# A helical minibinder against RecX

The target was the regulatory protein RecX from an Acidobacteriota bacterium, possibly just one domain of it. RecX proteins regulate the recombinase RecA. The site was mostly helical and rich in arginine, with aromatic side chains set among the charges.

Target sequence: MTKSCYDKALELLARRAHSRFELQRKLAGRRYSPEEVEAALERVAGLGYLDDGQFARDFLRQRLARGPVGARRLRAELARRGVSAEDSQAALEELLPEDDREGAREAAAQWRRRSARSPSPSNAAALARFLERQGFSRRAIVSVLENEGEGDAELYD

Starting binder, 63 residues: DKIEKILKAIEKELKKIEELYKKIEENDDDFEEEFEYTEAIDFSLDNIDHYIYQLKVALKKMQ

Predicted structure:
């Protein structure tokens, strides 16, 4: 007995929240026709089971539980999953502190333990590039570099 | 030689990133595994950053 596209959508949603885009992609990857996928999405959305705002909050909670990440990176990750800028902003405001300096400091500490590198101007630049890839604010990155005592925040700019 | 060794190290990291990206595309059901793969990609990007610095130093010494 083959599970309908709708029943599969319900199964996936019972595991966790999904964005509409993420659910559409998963159903399409399971060989359901585009018409079956659209019908299932419309049906679960009509029942209120698609909520991109709730998906964004669930995603961020799990992402942040692994360690600090900057808002710019989290926003990009949500955008790739089809979450609107509005829903992303609301979730970030709820779950991420406005001041990201402590998070950046923790991320830098983790990076240094992993890298095991001696202090140097090239290591400060590499740390700054890492923190930027993680999406931390310039203020936080400058703060981390000044506190490290290698402290030429001017190399960052 | 030193330059060839550095280039091979970069190639190895790029290949690792490519494989991790494929794993992300294949893993639709688990945030935790995807986060592990993206973190491993970040590791490889940091390694490449370091190798590029080493390459620049080695090339400058040839001049």
């Amino acid at each position: 007995m083959t599970k309908s596209c709708y029943d599969k959508a319900l199964e996936l949603l019972a595991r966790r929240a999904h964005s509409r885009f993420e659910l559409q992609r998963k159903l399409a990857g399971r060989r359901y026709s585009p018409e079956e996928v659209e019908a299932a999405l419309e049906r679960v959305a009509g029942l209120g089971y698609l909520d991109d705002g709730q998906f964004a909050r669930d995603f961020l909670r799990q992402r942040l539980a692994r360690g600090p990440v900057g808002a710019r990176r989290l926003r990009a990750e949500l955008a790739r999953r089809g979450v609107s800028a509005e829903d992303s902003q609301a979730a970030l405001e709820e779950l991420l502190p406005e001041d990201d300096r402590e998070g950046a400091r923790e991320a830098a500490a983790q990076w240094r333990r992993r890298s095991a590198r001696s202090p140097s101007p090239s290591n400060a630049a590499a740390l700054a590039r890492f923190l930027e890839r993680q999406g931390f604010s310039r203020r936080a990155i400058v703060s981390v570099l000044e506190n490290e005592g290698e402290g030429d925040a001017e190399l960052y700019d | 030689d030193k330059i060839e060794k550095i280039l091979k190290a970069i190639e190895k990291e790029l290949k690792k990133i490519e494989e991790l990206y494929k794993k992300i595309e294949e893993n639709d059901d688990d945030f935790e595994e995807e986060f592990e793969y993206t973190e491993a990609i970040d590791f490889s990007l940091d390694n490449i950053d370091h190798y590029i610095y080493q390459l620049k130093v080695a090339l400058k010494k040839m001049q």

The binder met this site through its second helix and the preceding loop. Binder F31 and F35 lay against target F59 and Q62, while acidic binder residues paired with target arginines from R15 to R133.

All structures and changes in binding described here were computed, and none was checked by experiment. Each variant was built on, and compared with, the best design so far, called the template. Substitutions always refer to the binder.

## The loop and the second helix

The first variant, E36K with L45K, ranked about level with the template, which was kept. Position 36 only grazed target R66 with either charge. K45 lay against target R133 as leucine had, plausibly using the hydrocarbon stretch of its side chain.

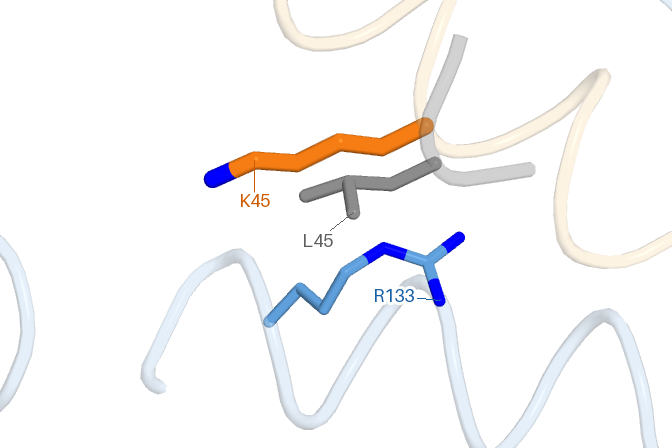
L45K beside target R133, with the old side chain gray, the new one orange and target residues blue. In every panel, a dashed line is a polar contact in that particular model; only those that persist from model to model count as bonds in the text.

D29G with Y53F also left the ranking essentially unchanged and was not adopted. Glycine gave up the salt bridge to target R15, and F53 lost tyrosine's contact with target S122. A new salt bridge from binder E34 to target R16 may have compensated.

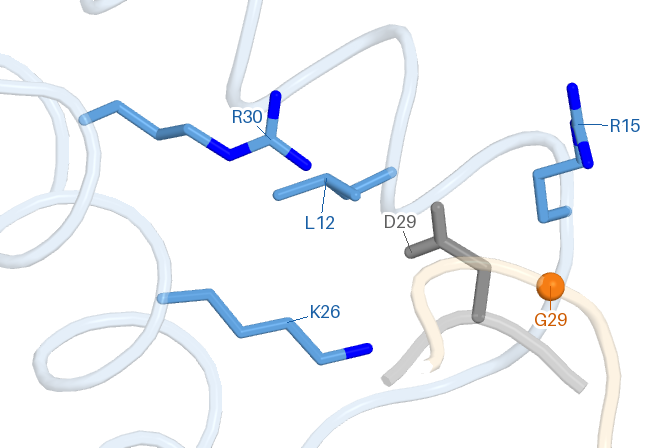
D29G with target L12, R15, K26 and R30.

## The acidic face of the helix

E32R with D46Q was expected to reduce affinity. Binder E32 had paired with target R66, which arginine hardly reached. Q46 hydrogen-bonded to target S115 and the W111 backbone but lacked aspartate's salt bridges to R114 and R133. Removing negative charge beside so many arginines was a plausible cause.

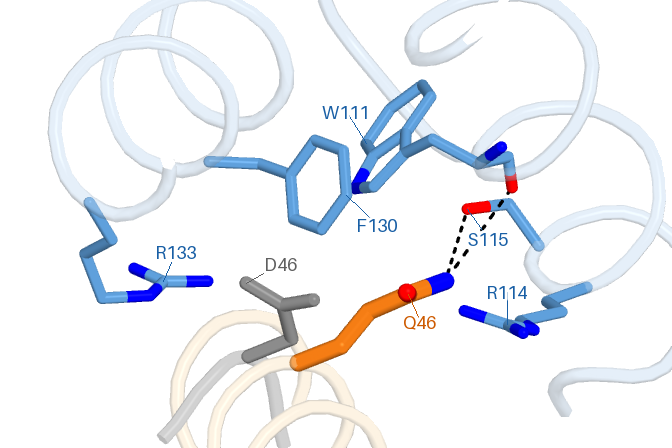
D46Q with target W111, R114, S115, F130 and R133.

E39Y with D46F ranked far lower. Y39 traded a salt bridge with target R66 for packing and a backbone hydrogen bond. F46 also gave up its salt bridges, settling against target W111, S115, S120 and A126. The binder shifted, suggesting that the original fit could not accommodate one or both rings.

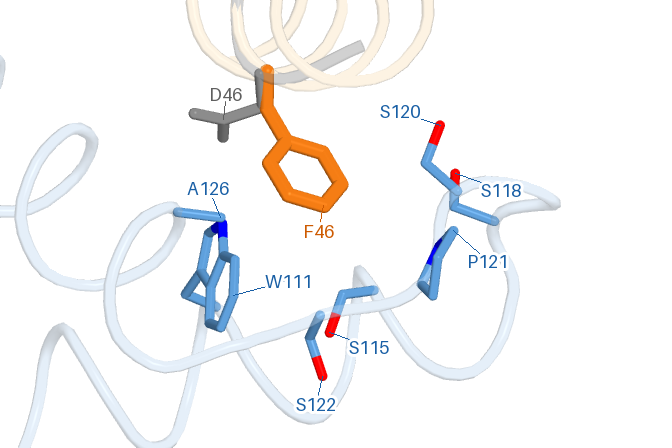
D46F with target W111, S115, A126 and nearby residues.

## The patch around target F59

The calculation disfavored F35Q with E36I. Binder F35 had rested on target F59, Q62, R63 and R66. Glutamine added a hydrogen bond to R63 but no longer reached F59 or Q62. Position 36 remained marginal, so the missing ring was the likelier cause.

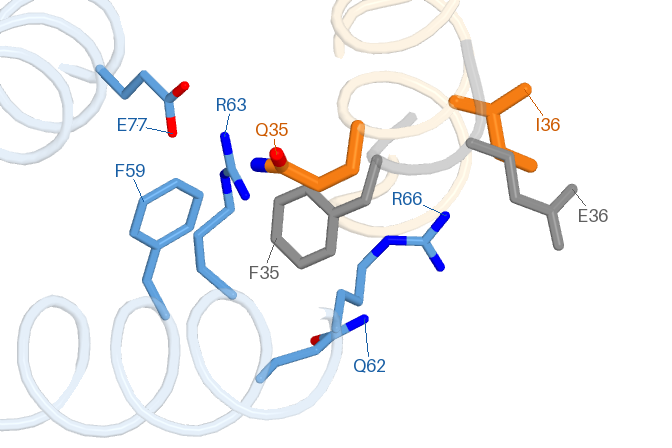
F35Q and E36I with target F59, Q62, R63, R66 and E77.

With E32D and F35L, the modelled interface deteriorated. The shorter acid lost the salt bridge to target R66, and leucine kept R63 and R66 while losing F59 and Q62. Both substitutions preserved the general chemistry but apparently lacked the reach.

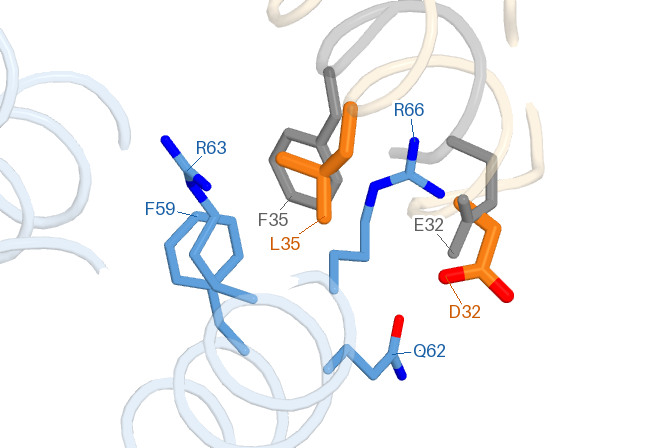
F35L and E32D with target F59, Q62, R63 and R66.

F31W with D46R ranked lower. Tryptophan retained phenylalanine's contacts with target R16, F55, F59 and Q62 and added D58. R46 lay against target W111 and R114, putting a positive charge where an acid had bridged arginines. That repulsion may have masked any benefit from the larger ring.

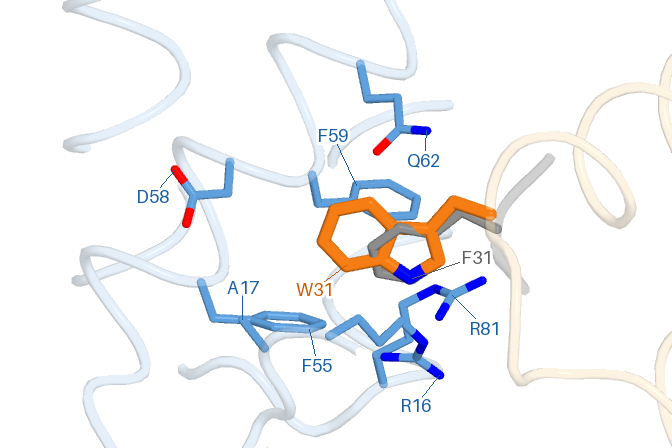
F31W with target R16, F55, D58, F59, Q62 and nearby residues.

## Salt bridges along the site

E34A with D46H was strongly disfavored. The substitutions removed the acids that had paired with target R81, R114 and R133. No reliable binding arrangement emerged, so the new contacts could not be assessed.

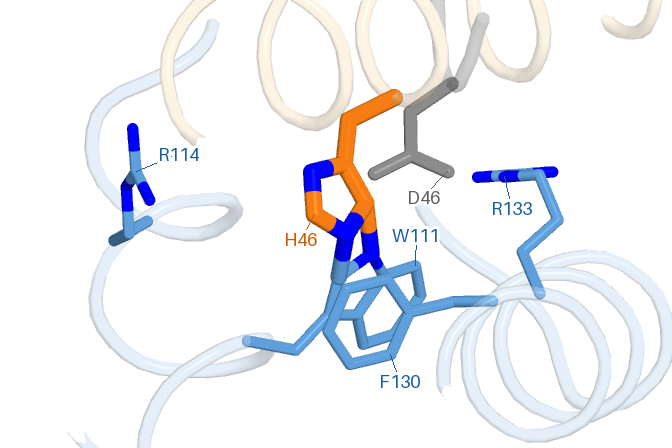
D46H with target W111, R114, F130 and R133.

D29G with E36K was predicted to reduce affinity. The binder adopted a different pose, with the G29 backbone hydrogen-bonded to target R73, the R15 salt bridge gone and K36 making no lasting contact. Each substitution had appeared in a neutral variant, so tolerance in one pairing did not guarantee it in another.

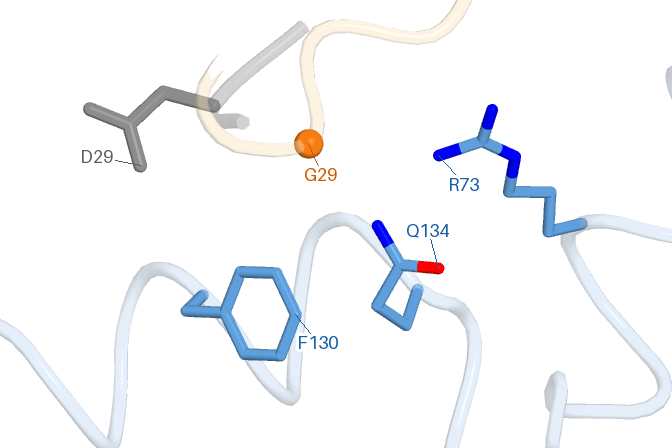
D29G with target R73, F130 and Q134, the old binder laid onto the new pose.

## The surface around target W111

D46S with H50I ranked higher and became the template. Serine gave up aspartate's salt bridges but hydrogen-bonded to target W111 and R133 and nestled against W111. I50 kept histidine's contact with target R117 and added A126, while binder F43 gained W111 and F130. A small, neutral residue at 46 may have let the helix seat more closely, though the two substitutions' contributions could not be separated.

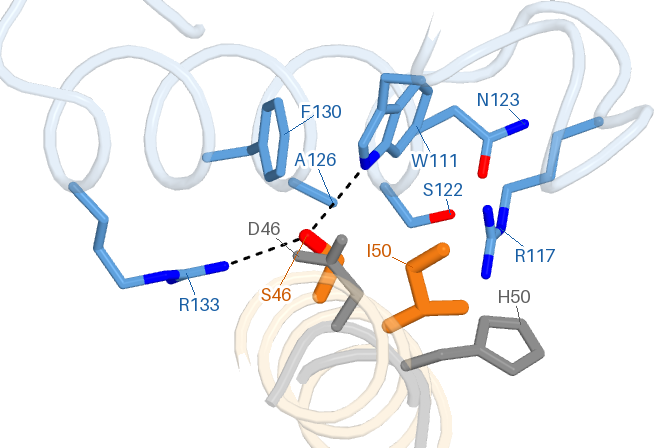
D46S and H50I with target W111, R117, A126, F130, R133 and nearby residues.

F35E with S46L ranked far below this new template. No dependable complex was predicted. An acid had replaced the ring lying on target F59, and leucine could not supply serine's side-chain hydrogen bonds to W111 and R133. Either loss could have mattered.

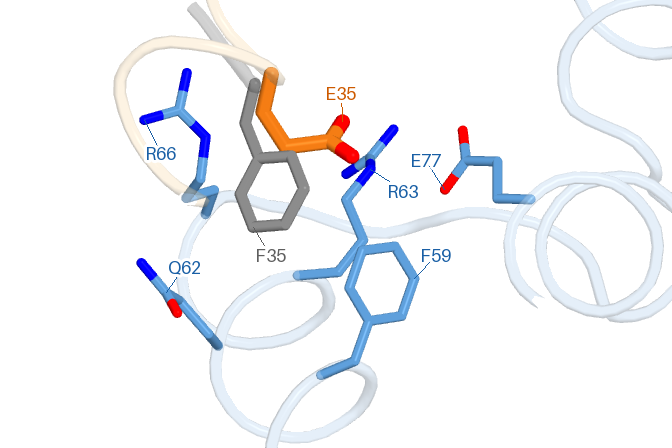
F35E with target F59, Q62, R63, R66 and E77.

## The ends and middle of the binding face

D29Y with D49N was expected to reduce affinity sharply. In the template, binder D29 paired with target R15, and D49 with R129 and R133. Neutralizing both may have loosened the two ends of the interface, but the placement was too uncertain to show this.

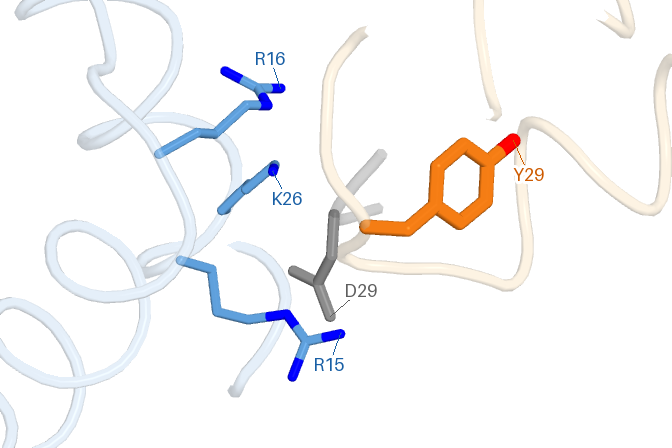
D29Y with target R15, R16 and K26.

F35Y with N47M was disfavored. Although aromatic, tyrosine lost target F59 and Q62, perhaps because its hydroxyl fitted poorly there. M47 exchanged asparagine's hydrogen bond to target R117 for contact with S118, and binder F43 lost F130.

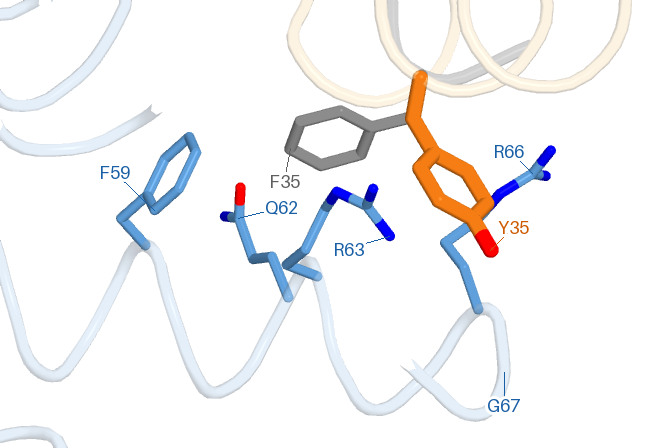
F35Y with target F59, Q62, R63, R66 and G67.

The modelled interface deteriorated with D29K and F43I. Lysine lost the salt bridge to target R15, forming a backbone hydrogen bond to R16 instead. I43 touched target R114 but not W111 or F130, and the binder shifted. A branched side chain seemed a poor replacement for a flat ring among these aromatics.

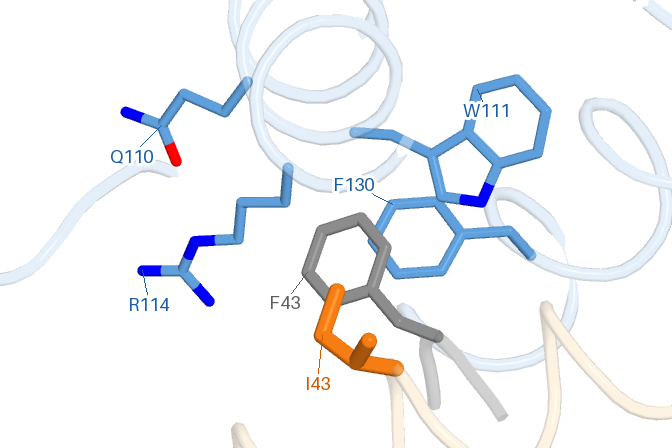
F43I with target Q110, W111, R114 and F130.

D29Q with F31A ranked much lower. Glutamine hydrogen-bonded to target K26 in place of the R15 salt bridge. Alanine only brushed target R16 and Q62, whereas F31 had also covered F55, F59 and R81. Since an earlier variant had tolerated losing D29, removing the ring probably cost more.

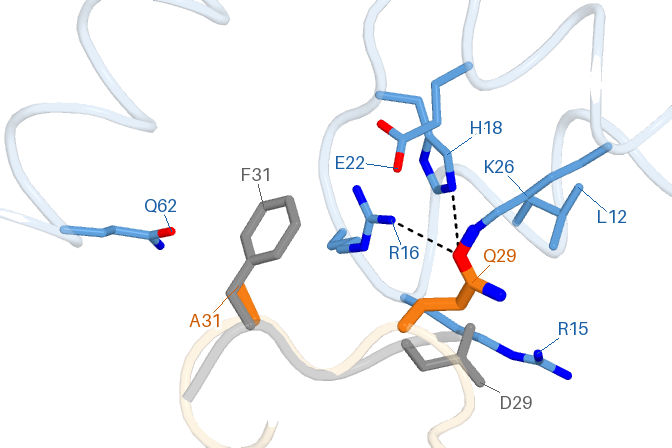
F31A and D29Q with target R15, R16, K26, Q62 and nearby residues.

## The helix beside target R117 and R133

The calculation strongly disfavored S46D with N47E. Aspartate restored the salt bridges to target R114 and R133, but binder F43 lost W111 and F130, mirroring its gain when serine arrived. E47 found no stable partner, giving up the hydrogen bond to target R117. Added salt bridges apparently could not make up for these losses.

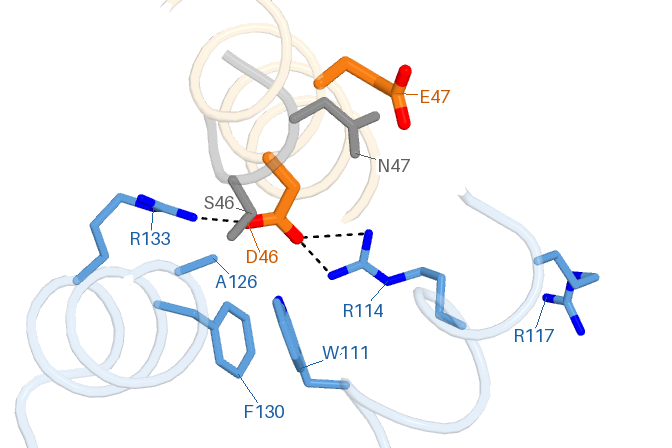
S46D and N47E with target W111, R114, R117, A126, F130 and R133.

F35W with N47D was expected to enhance affinity and became the template. Tryptophan kept target F59, Q62, R63 and R66 in contact, offering them a broader ring. D47 replaced the hydrogen bond to target R117 with a salt bridge, which the longer glutamate had not achieved in the preceding variant. Either substitution could have supplied the gain.

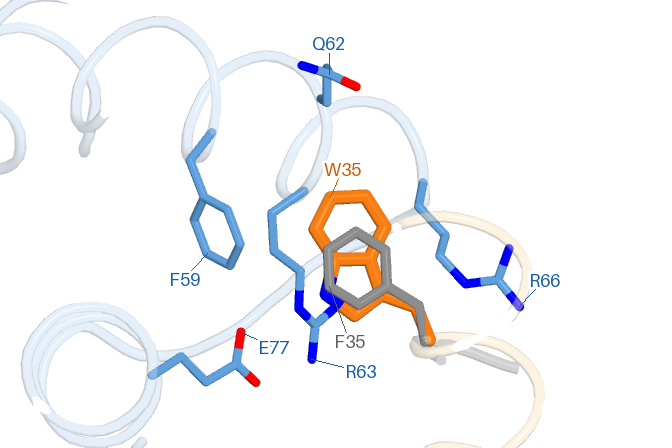
F35W with target F59, Q62, R63, R66 and E77.

I3A with L45K ranked about the same, leaving the template in place. Position 3, in the binder's first helix, had no lasting target contact before or after. K45 again took over leucine's contact with target R133.

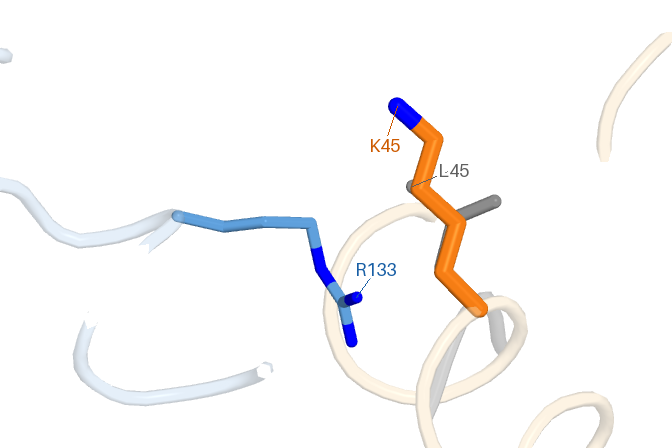
L45K with target R133.

## What the target wants from a binder

The best design carried F35W, D46S, N47D and H50I. It ranked above the starting binder, and its interface was predicted with confidence.

Final sequence: DKIEKILKAIEKELKKIEELYKKIEENDDDFEEEWEYTEAIDFSLSDIDIYIYQLKVALKKMQ

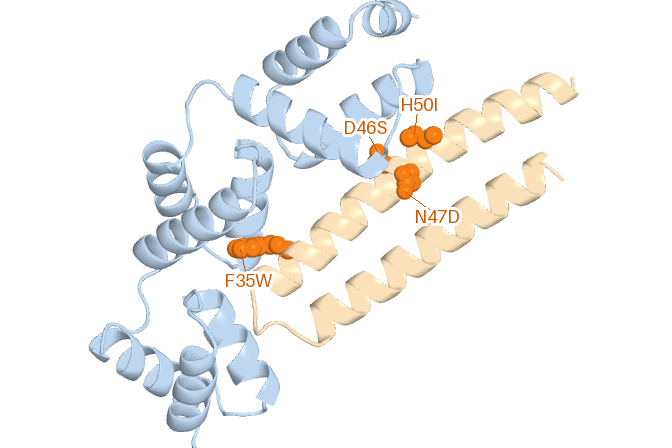
The final complex, with the target pale blue, the binder pale orange and side chains that differ from the start shown as orange spheres.

Because substitutions came in pairs, preferences at single positions remain inferences. The predictions favored aromatic anchors on the binder: phenylalanine at 31 against target F55 and F59, tryptophan or phenylalanine at 35 reaching F59 and Q62, and phenylalanine at 43 against W111 and F130. They also favored a small, neutral hydrogen-bonding residue at 46, namely serine, together with isoleucine at 50 against target R117 and A126.

Around these anchors, the favored design matched binder acids to target arginines: D29 to R15, E32 and E39 to R66, E34 to R81, D42 to R73, D47 to R117 and D49 to R133. Binder positions 3, 45 and 53 appeared tolerant of the substitutions tried.

The predictions argued against replacing the anchors with smaller side chains, placing tyrosine at 35 or putting a bulky residue at 46. Most variants that removed a paired acid ranked lower, but position 46 was best served without one: on this positively charged surface, the calculation favored acids where they reached an arginine and left the aromatic packing intact.